Engineer: The nanobody covers a patch of aldoketomutase, from the Terrabacteria group, where strands, loops and parts of helices present a mix of hydrophobic and charged side chains.

The target is: MSFKMIHENYNVSDLDKSIKFYNDALDLHEVRRKTTDDFIIAYLSNDSSDFELELTWLKEHPQAYDLGECEFHLAFKADDYKAAHKKHEEMGCICFENPEMGIYFIEDPDGYWLEILP

The starting binder is: EVQLQASGGGLVQAGGSLRLSCAASRSSINYITIGWYRQAPGKQRELVASINGVDLTAYPDSVKGRFAISRDNAENTVYLQMNSLKPEDTAVYYCNTGRRPSLGFWGQGTQVTVSS

Here is the predicted structure of the unmutated complex.
């Protein structure tokens, strides 16, 4: 018996802004969408993985999400780490750098942390 | 890493106003959640305002309606407008990342003193 990791979900306050962020920062694009009167779920991915980032917008949650202690993150491997770092620096999304481990983190518009590794 | 420096504090009478500035250096803060915090003598540091990358804000009840946080990405600066100030607002004010501030940079802060 085996299990496959298939997606991670983030609730977001502005779906279009989040989709643009993930496209610009991480080369993710929308591959499918579920739309109802009360919510929209956009599923983002790229050509390198079956794994999807799920962005959920809730009509009745217009305020900022409380991410608690924010002691979680999703990791991405960059094929060109130096170029990625320069891009993310220019975007203004780098929130933490750990030079001893050779990694850094970026923050999405709602405050979710994404780890960037070489 | 981004470094954040608070300024603009001073002495003001109760009922007065002040605007604090949080200038970012070493990196842009376009998408970064920023928080304003304060610490009065003998008290723990507390969050008094936050703003995220979509400009949604949050405030504790003690300052809601009196304080307003805003962001100017062109100036790489976050502001805290403080109105209707009370003596209990007297504290050193700091700005830091609004997510995981223990990993952020506290700097020196700026003193706000509200006299009756």
């Amino acid at each position: 018996m085996s299990f496959k990791m298939i997606h991670e979900n983030y609730n977001v306050s502005d779906l279009d802004k989040s989709i643009k962020f993930y496209n610009d920062a991480l080369d993710l694009h929308e591959v499918r969408r579920k739309t109802t009167d009360d919510f929209i779920i956009a599923y983002l991915s790229n050509d390198s993985s079956d794994f999807e980032l799920e962005l959920t917008w809730l009509k009745e949650h217009p305020q900022a999400y409380d991410l608690g202690e924010c002691e979680f993150h999703l990791a991405f491997k960059a094929d060109d780490y130096k170029a990625a770092h320069k891009k993310h620096e220019e975007m203004g999304c780098i929130c933490f750098e750990n030079p001893e481990m050779g990694i850094y983190f970026i923050e999405d518009p709602d405050g979710y942390w994404l780890e960037i590794l070489p | 890493e981004v470094q954040l420096q608070a300024s603009g504090g001073g002495l003001v009478q109760a009922g007065g106003s002040l605007r604090l500035s949080c200038a970012a250096s070493r990196s842009s803060i376009n998408y970064i959640t920023i928080g304003w915090y304060r610490q009065a003598p003998g008290k723990q540091r507390e969050l008094v305002a936050s703003i995220n990358g979509v400009d949604l804000t949050a405030y504790p009840d003690s300052v809601k309606g009196r304080f307003a946080i805003s962001r100017d990405n062109a100036e790489n600066t976050v502001y805290l407008q403080m109105n209707s100030l009370k003596p209990e607002d007297t504290a050193v004010y700091y700005c830091n990342t609004g997510r995981r501030p223990s990993l952020g940079f506290w700097g020196q802060g700026t003193q706000v003193t509200v006299s009756s």

Analyst: All structures and binding effects here are computed, and none has been tested experimentally. Numbering runs sequentially along each chain, with no antibody scheme.

Engineer: Would Y31L+L56I be preferred over the starting design for engaging the target?

Analyst: No, predicted binding is far worse. Binder Tyr31, in CDR1, originally lies against target Phe21, Met91, Cys93 and Pro109, while Leu56, in CDR2, meets target Gln63 and Ala64. The variant has no reliable pose, and this trial cannot separate the mutations.

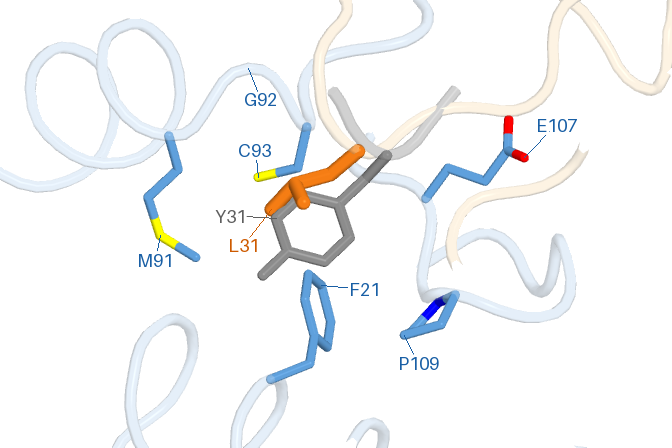
Y31L near target Phe21, Met91, Cys93 and Pro109, with the old side chain gray, the new one orange and target residues blue. Throughout, dashed lines are the polar contacts of just the one model drawn; the text counts only contacts that most of the models share.

Engineer: Does N52D still hold onto the target as well as before?

Analyst: No, its modeled hold is much weaker. Asn52, in CDR2, only grazes target Ala64, Pro109 and Asp110, yet aspartate leaves no dependable pose. Such light contacts don't explain the loss.

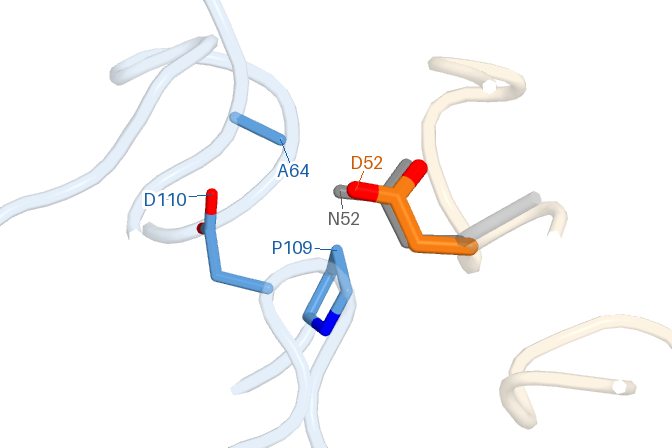
N52D beside target Ala64, Pro109 and Asp110.

Engineer: Might Y31N be expected to bind more poorly?

Analyst: Yes, far poorer binding is expected. Its placement is uncertain, but a small polar amide probably cannot replace tyrosine against the target's hydrophobic Phe21 and Met91.

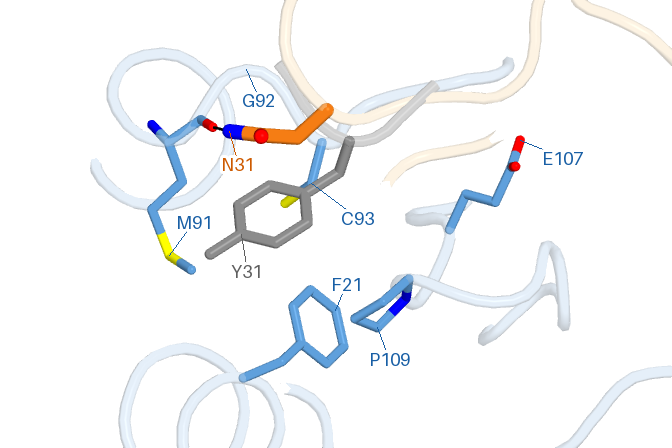
Y31N near target Phe21, Met91 and Pro109.

Engineer: Does N52Q do anything to binding at all?

Analyst: Yes, it sharply weakens predicted binding. Glutamine keeps the amide and adds a carbon, yet yields no trustworthy pose. Asparagine's exact shape may matter beside target Pro109 and Asp110.

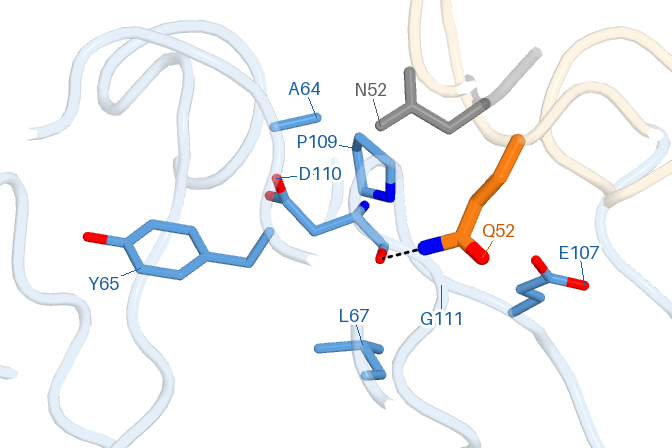
N52Q near target Ala64, Pro109 and Asp110.

Engineer: Would Y31T be preferred over the starting design?

Analyst: No, the starting design should bind far better. No convincing complex emerges, and threonine is probably too short to cover the target patch that tyrosine spans.

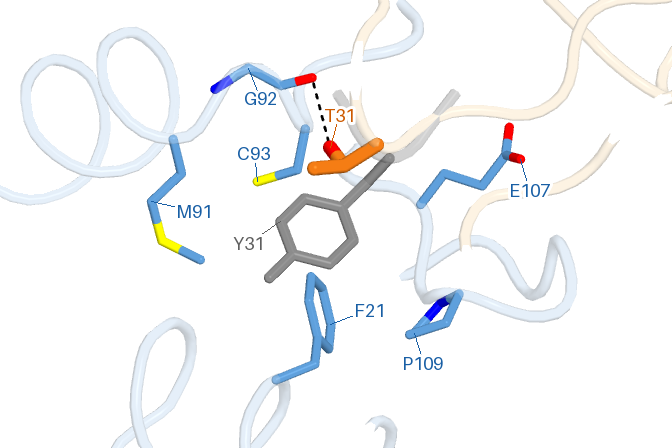
Y31T near target Phe21, Met91 and Cys93.

Engineer: Does I32Y hold on as well as before?

Analyst: No, it is predicted to hold far less well. Ile32, in CDR1, rests on target Cys93 and Cys95. Tyrosine may be too bulky there, though the variant's pose is too uncertain to tell.

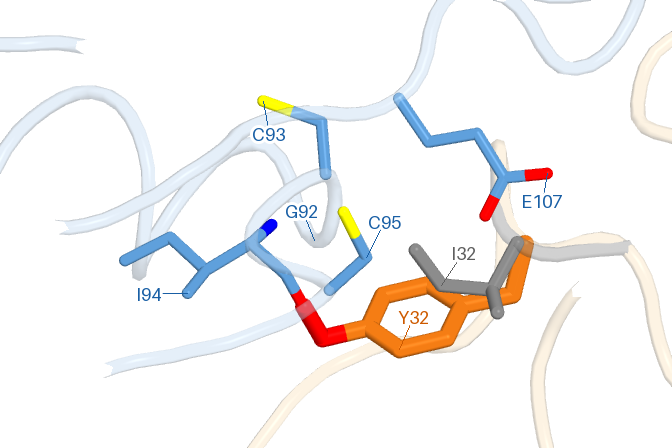
I32Y beside target Cys93, Ile94 and Cys95.

Engineer: Might L103I bind more poorly?

Analyst: Yes, poorer binding is expected. Either CDR3 side chain meets target Phe96 and Trp113, but branching nearer the backbone may shift the fit. Binder Asn30 loses its backbone hydrogen bond with target Gly92, binder Arg99 leaves target Gly111, and binder Arg100 trades packing against target Cys70 for Glu71.

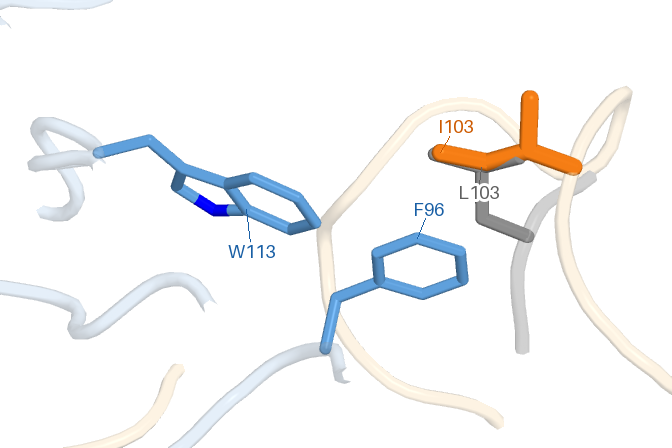
L103I beside target Phe96 and Trp113.

Engineer: Does R100F affect binding?

Analyst: Yes, computed binding weakens greatly. Arg100, in CDR3, lies along target Cys70 and Trp113 and forms a salt bridge with Glu71. Phenylalanine cannot pair with that charge, which may be why no reliable pose appears.

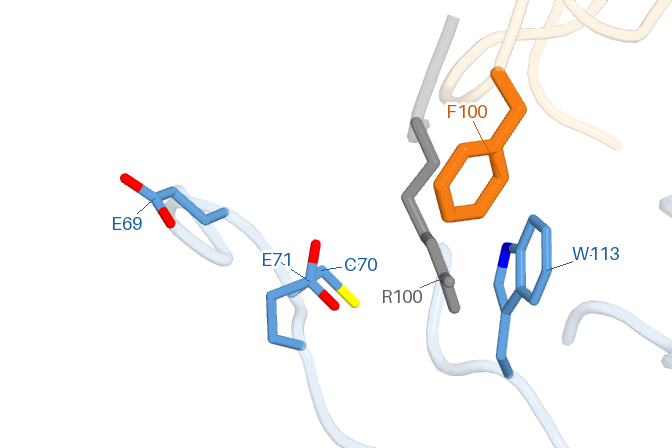
R100F near target Cys70, Glu71 and Trp113.

Engineer: Would I29V be preferred for engaging the target?

Analyst: No, the starting design, still the current lead, should bind far better. Both CDR1 side chains merely brush target Gly92. Binder Glu1 loses its backbone hydrogen bond to target Glu97, but the local contacts don't explain so large a drop.

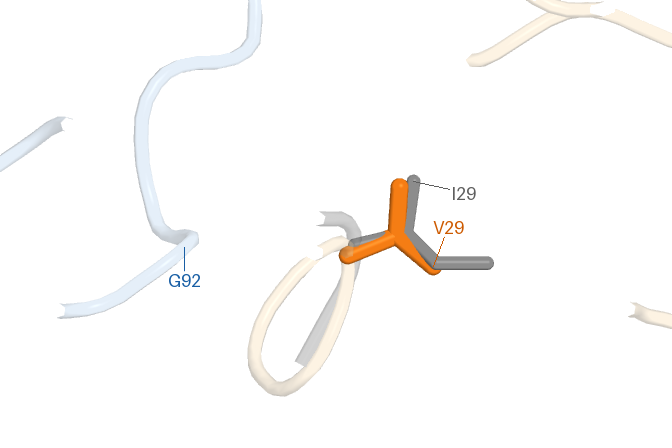
I29V beside target Gly92.

Engineer: Does S28A+R99H hold on as well as before?

Analyst: Yes, and it is predicted to hold better, becoming the current lead. In CDR3, His99 keeps arginine's packing against target Leu67, Cys70 and Gly111, but gives up Trp113 and a hydrogen bond to the Asp110 backbone. In CDR1, Ala28 hardly meets the target, much like serine. The contacts don't explain the gain, and neither mutation can be credited alone.

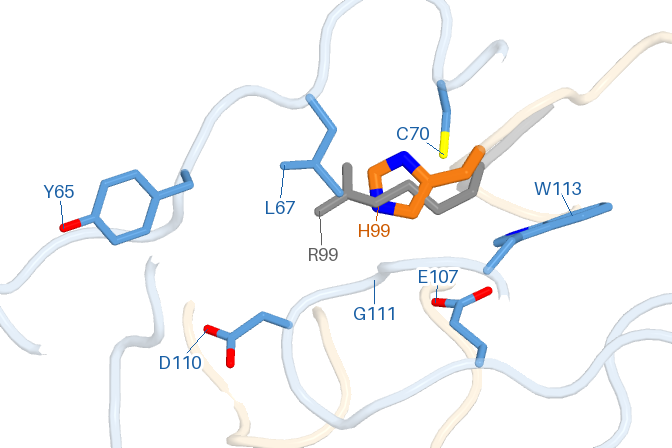
R99H near target Leu67, Cys70, Gly111 and Trp113.

Engineer: Might adding Y31F make it bind more poorly?

Analyst: Yes, much poorer binding is expected. Phenylalanine keeps tyrosine's contacts, while binder Asn30 loses its hydrogen bond to the target's Met91 backbone and binder Ile32 gains contact with target Glu107. The hydroxyl seems to matter, though no contact of its own shows why.

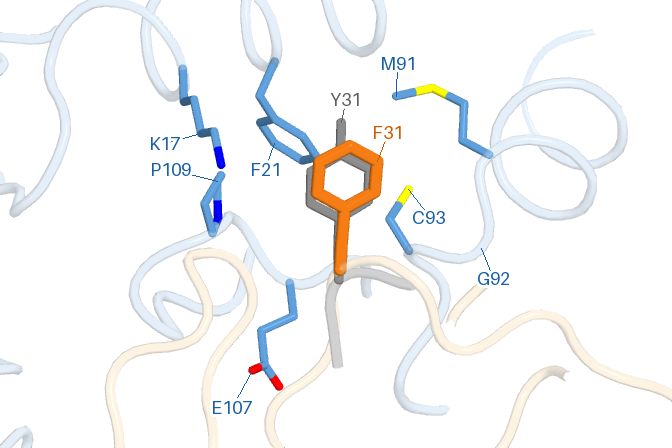
Y31F near target Phe21, Met91 and Pro109.

Engineer: Does L56I alone do anything to binding?

Analyst: Yes, it weakens predicted binding. Isoleucine still meets target Gln63 and Ala64, but binder Val54 loses a backbone hydrogen bond with target Pro109, suggesting that CDR2 shifts.

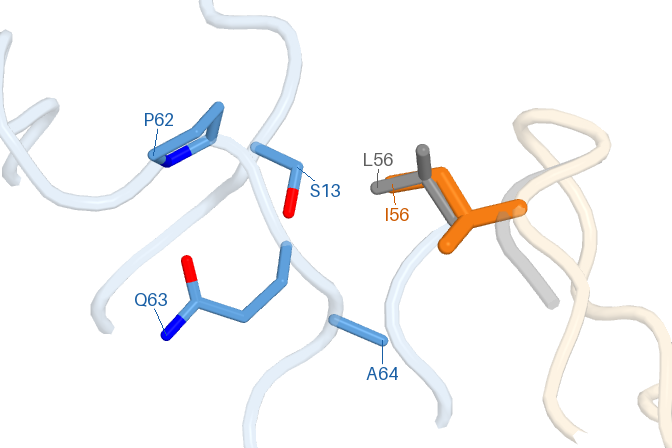
L56I beside target Gln63 and Ala64.

Engineer: Would H99P be preferred over the current lead?

Analyst: No, the current lead should bind better. Proline retains target Cys70 but loses Leu67 and Gly111, probably for lack of reach. A new hydrogen bond from binder Arg100 to the target's Cys70 backbone apparently doesn't compensate.

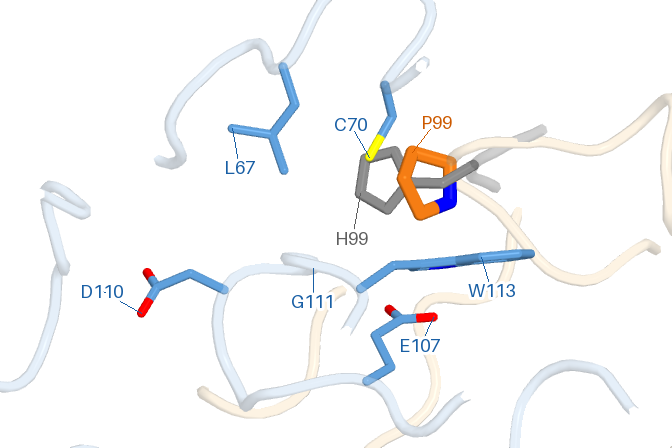
H99P near target Leu67, Cys70 and Gly111.

Engineer: Does V54L hold on as well as before?

Analyst: Yes, its modeled hold is better, and it joins the current lead. Val54, in CDR2, touches target Lys17 and shares a backbone hydrogen bond with Pro109. Leucine drops that bond but nestles against target Ser13, Asp14, Lys17 and Pro109, while binder Tyr31 adds packing against target Gly92. Broader coverage plausibly outweighs the other losses: binder Gly53's hydrogen bond to target Lys17 and binder Leu56's contact with target Gln63.

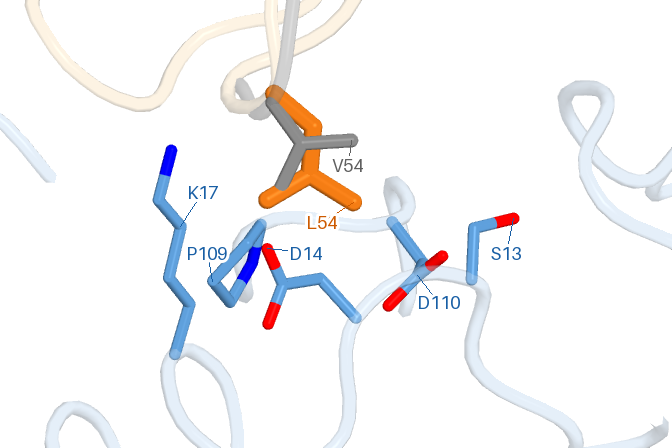
V54L near target Ser13, Asp14, Lys17 and Pro109.

Engineer: Might T97L bind more poorly?

Analyst: No, it should bind better, and it is carried forward. Thr97, in CDR3, makes no lasting target contact, whereas leucine reaches target Trp113. Covering more of that aromatic ring with a nonpolar side chain probably helps.

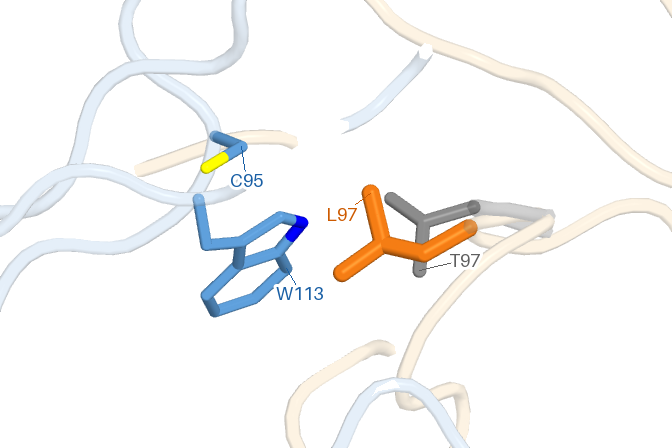
T97L beside target Cys95 and Trp113.

Engineer: Does T33R+L54G change binding at all?

Analyst: Yes, predicted binding falls steeply. In CDR1, Arg33 keeps the backbone hydrogen bond to target Glu107 but loses threonine's side-chain bond. Binder Gly54 exchanges leucine's packing for a backbone bond with target Pro109, and binder Glu1 loses its bond to target Glu97. Either mutation could contribute.

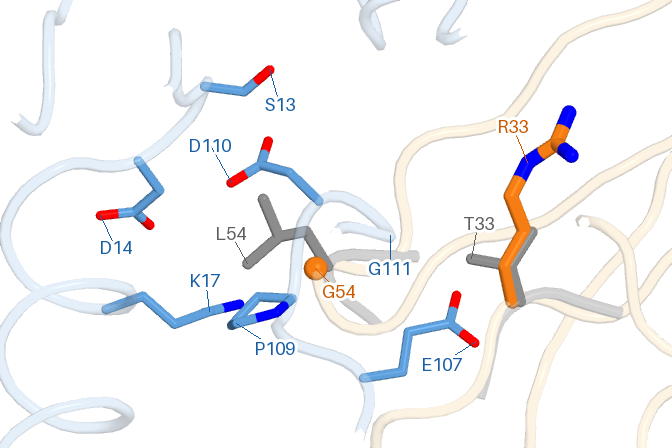
T33R+L54G near target Lys17, Glu107 and Pro109.

Engineer: Would L54Y be preferred over the current lead?

Analyst: No, the current lead is predicted to bind better. Tyrosine keeps leucine's partners, adds packing against target Asp110, and hydrogen-bonds to target Ser18 and Asp110. These gains don't explain the decline; perhaps burying a larger, more polar group carries a cost.

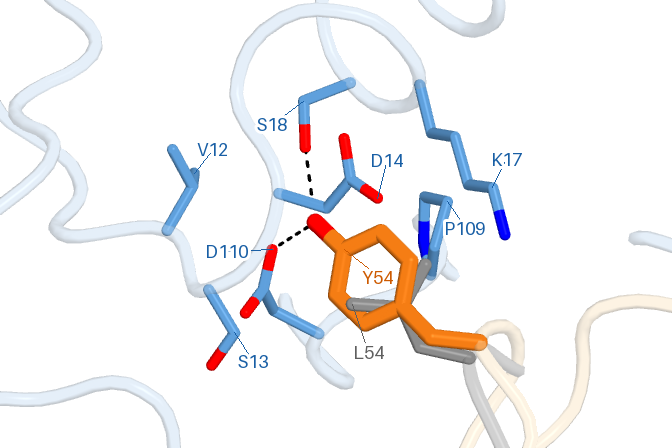
L54Y near target Lys17, Ser18 and Asp110.

Engineer: Does T33H hold on as well as before?

Analyst: No, its computed hold is weaker. Histidine keeps only the backbone bond to target Glu107, although binder His99 gains hydrogen bonds to target Glu107 and the Gly111 backbone. Threonine's compact hydroxyl seems better placed for that carboxylate.

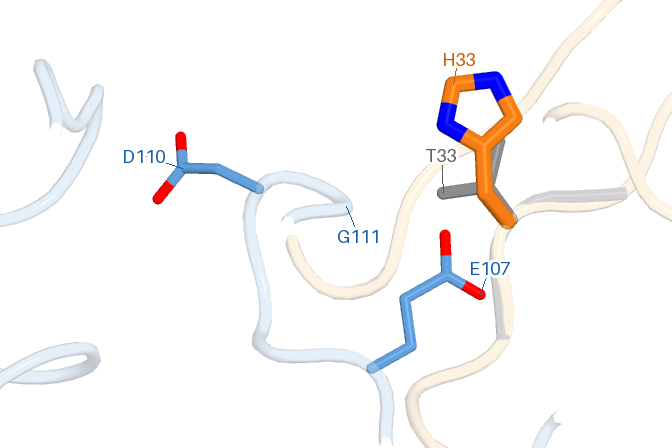
T33H near target Glu107, Asp110 and Gly111.

Engineer: Might Y31N bind more poorly when made in the current lead?

Analyst: Yes, far poorer binding is expected. Asparagine keeps the backbone bond with target Gly92 and adds a hydrogen bond to the Met91 backbone, but tyrosine's packing disappears. Binder Asn30 also loses its bonds to both those target residues. A polar contact seems a poor substitute for the ring.

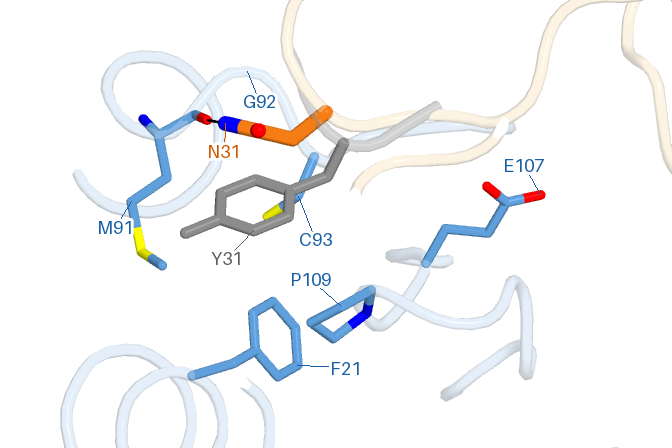
Y31N near target Phe21, Met91 and Gly92.

Engineer: Which design comes out best overall?

Analyst: The one carrying S28A+V54L+T97L+R99H, which has a confidently modeled interface and is predicted to bind far better than the start.

Its sequence is: EVQLQASGGGLVQAGGSLRLSCAASRSAINYITIGWYRQAPGKQRELVASINGLDLTAYPDSVKGRFAISRDNAENTVYLQMNSLKPEDTAVYYCNLGHRPSLGFWGQGTQVTVSS

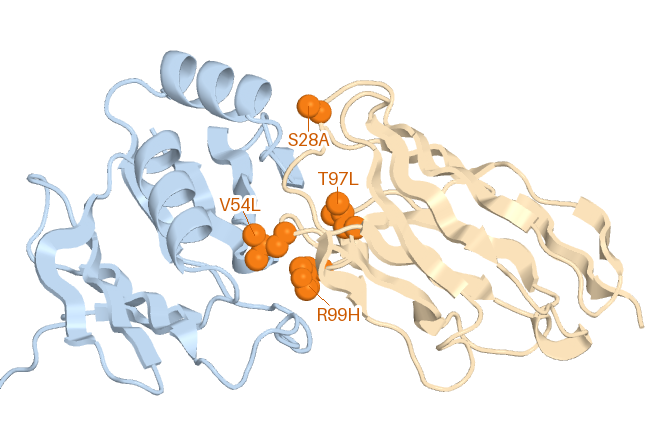
The final complex, with the target pale blue, the binder pale orange and the side chains changed by S28A+V54L+T97L+R99H as orange spheres.

Engineer: What does this target want from a binder?

Analyst: In CDR1, the predictions favor Tyr31, hydroxyl included, on the target's hydrophobic patch around Phe21. Beside it, they favor Asn30 bonding to the target backbone, aliphatic Ile32 on target Cys93 and Cys95, and Thr33 bonding to target Glu107. In CDR2, they favor Leu54 against target Lys17 and Pro109, and Leu56 against target Ala64. In CDR3, they favor nonpolar Leu97 and Leu103 around target Trp113, positive Arg100 opposite target Glu71, and His99, introduced together with Ala28, against target Leu67 and Cys70.

They argue against replacing binder Tyr31, putting larger basic residues at position 33, or swapping Leu56 or Leu103 for isoleucine. They also disfavor tyrosine at binder positions 32 and 54, proline at 99 and phenylalanine at 100. Binder Ile29 and Asn52 scarcely meet the target, yet even conservative changes there are predicted to be very costly.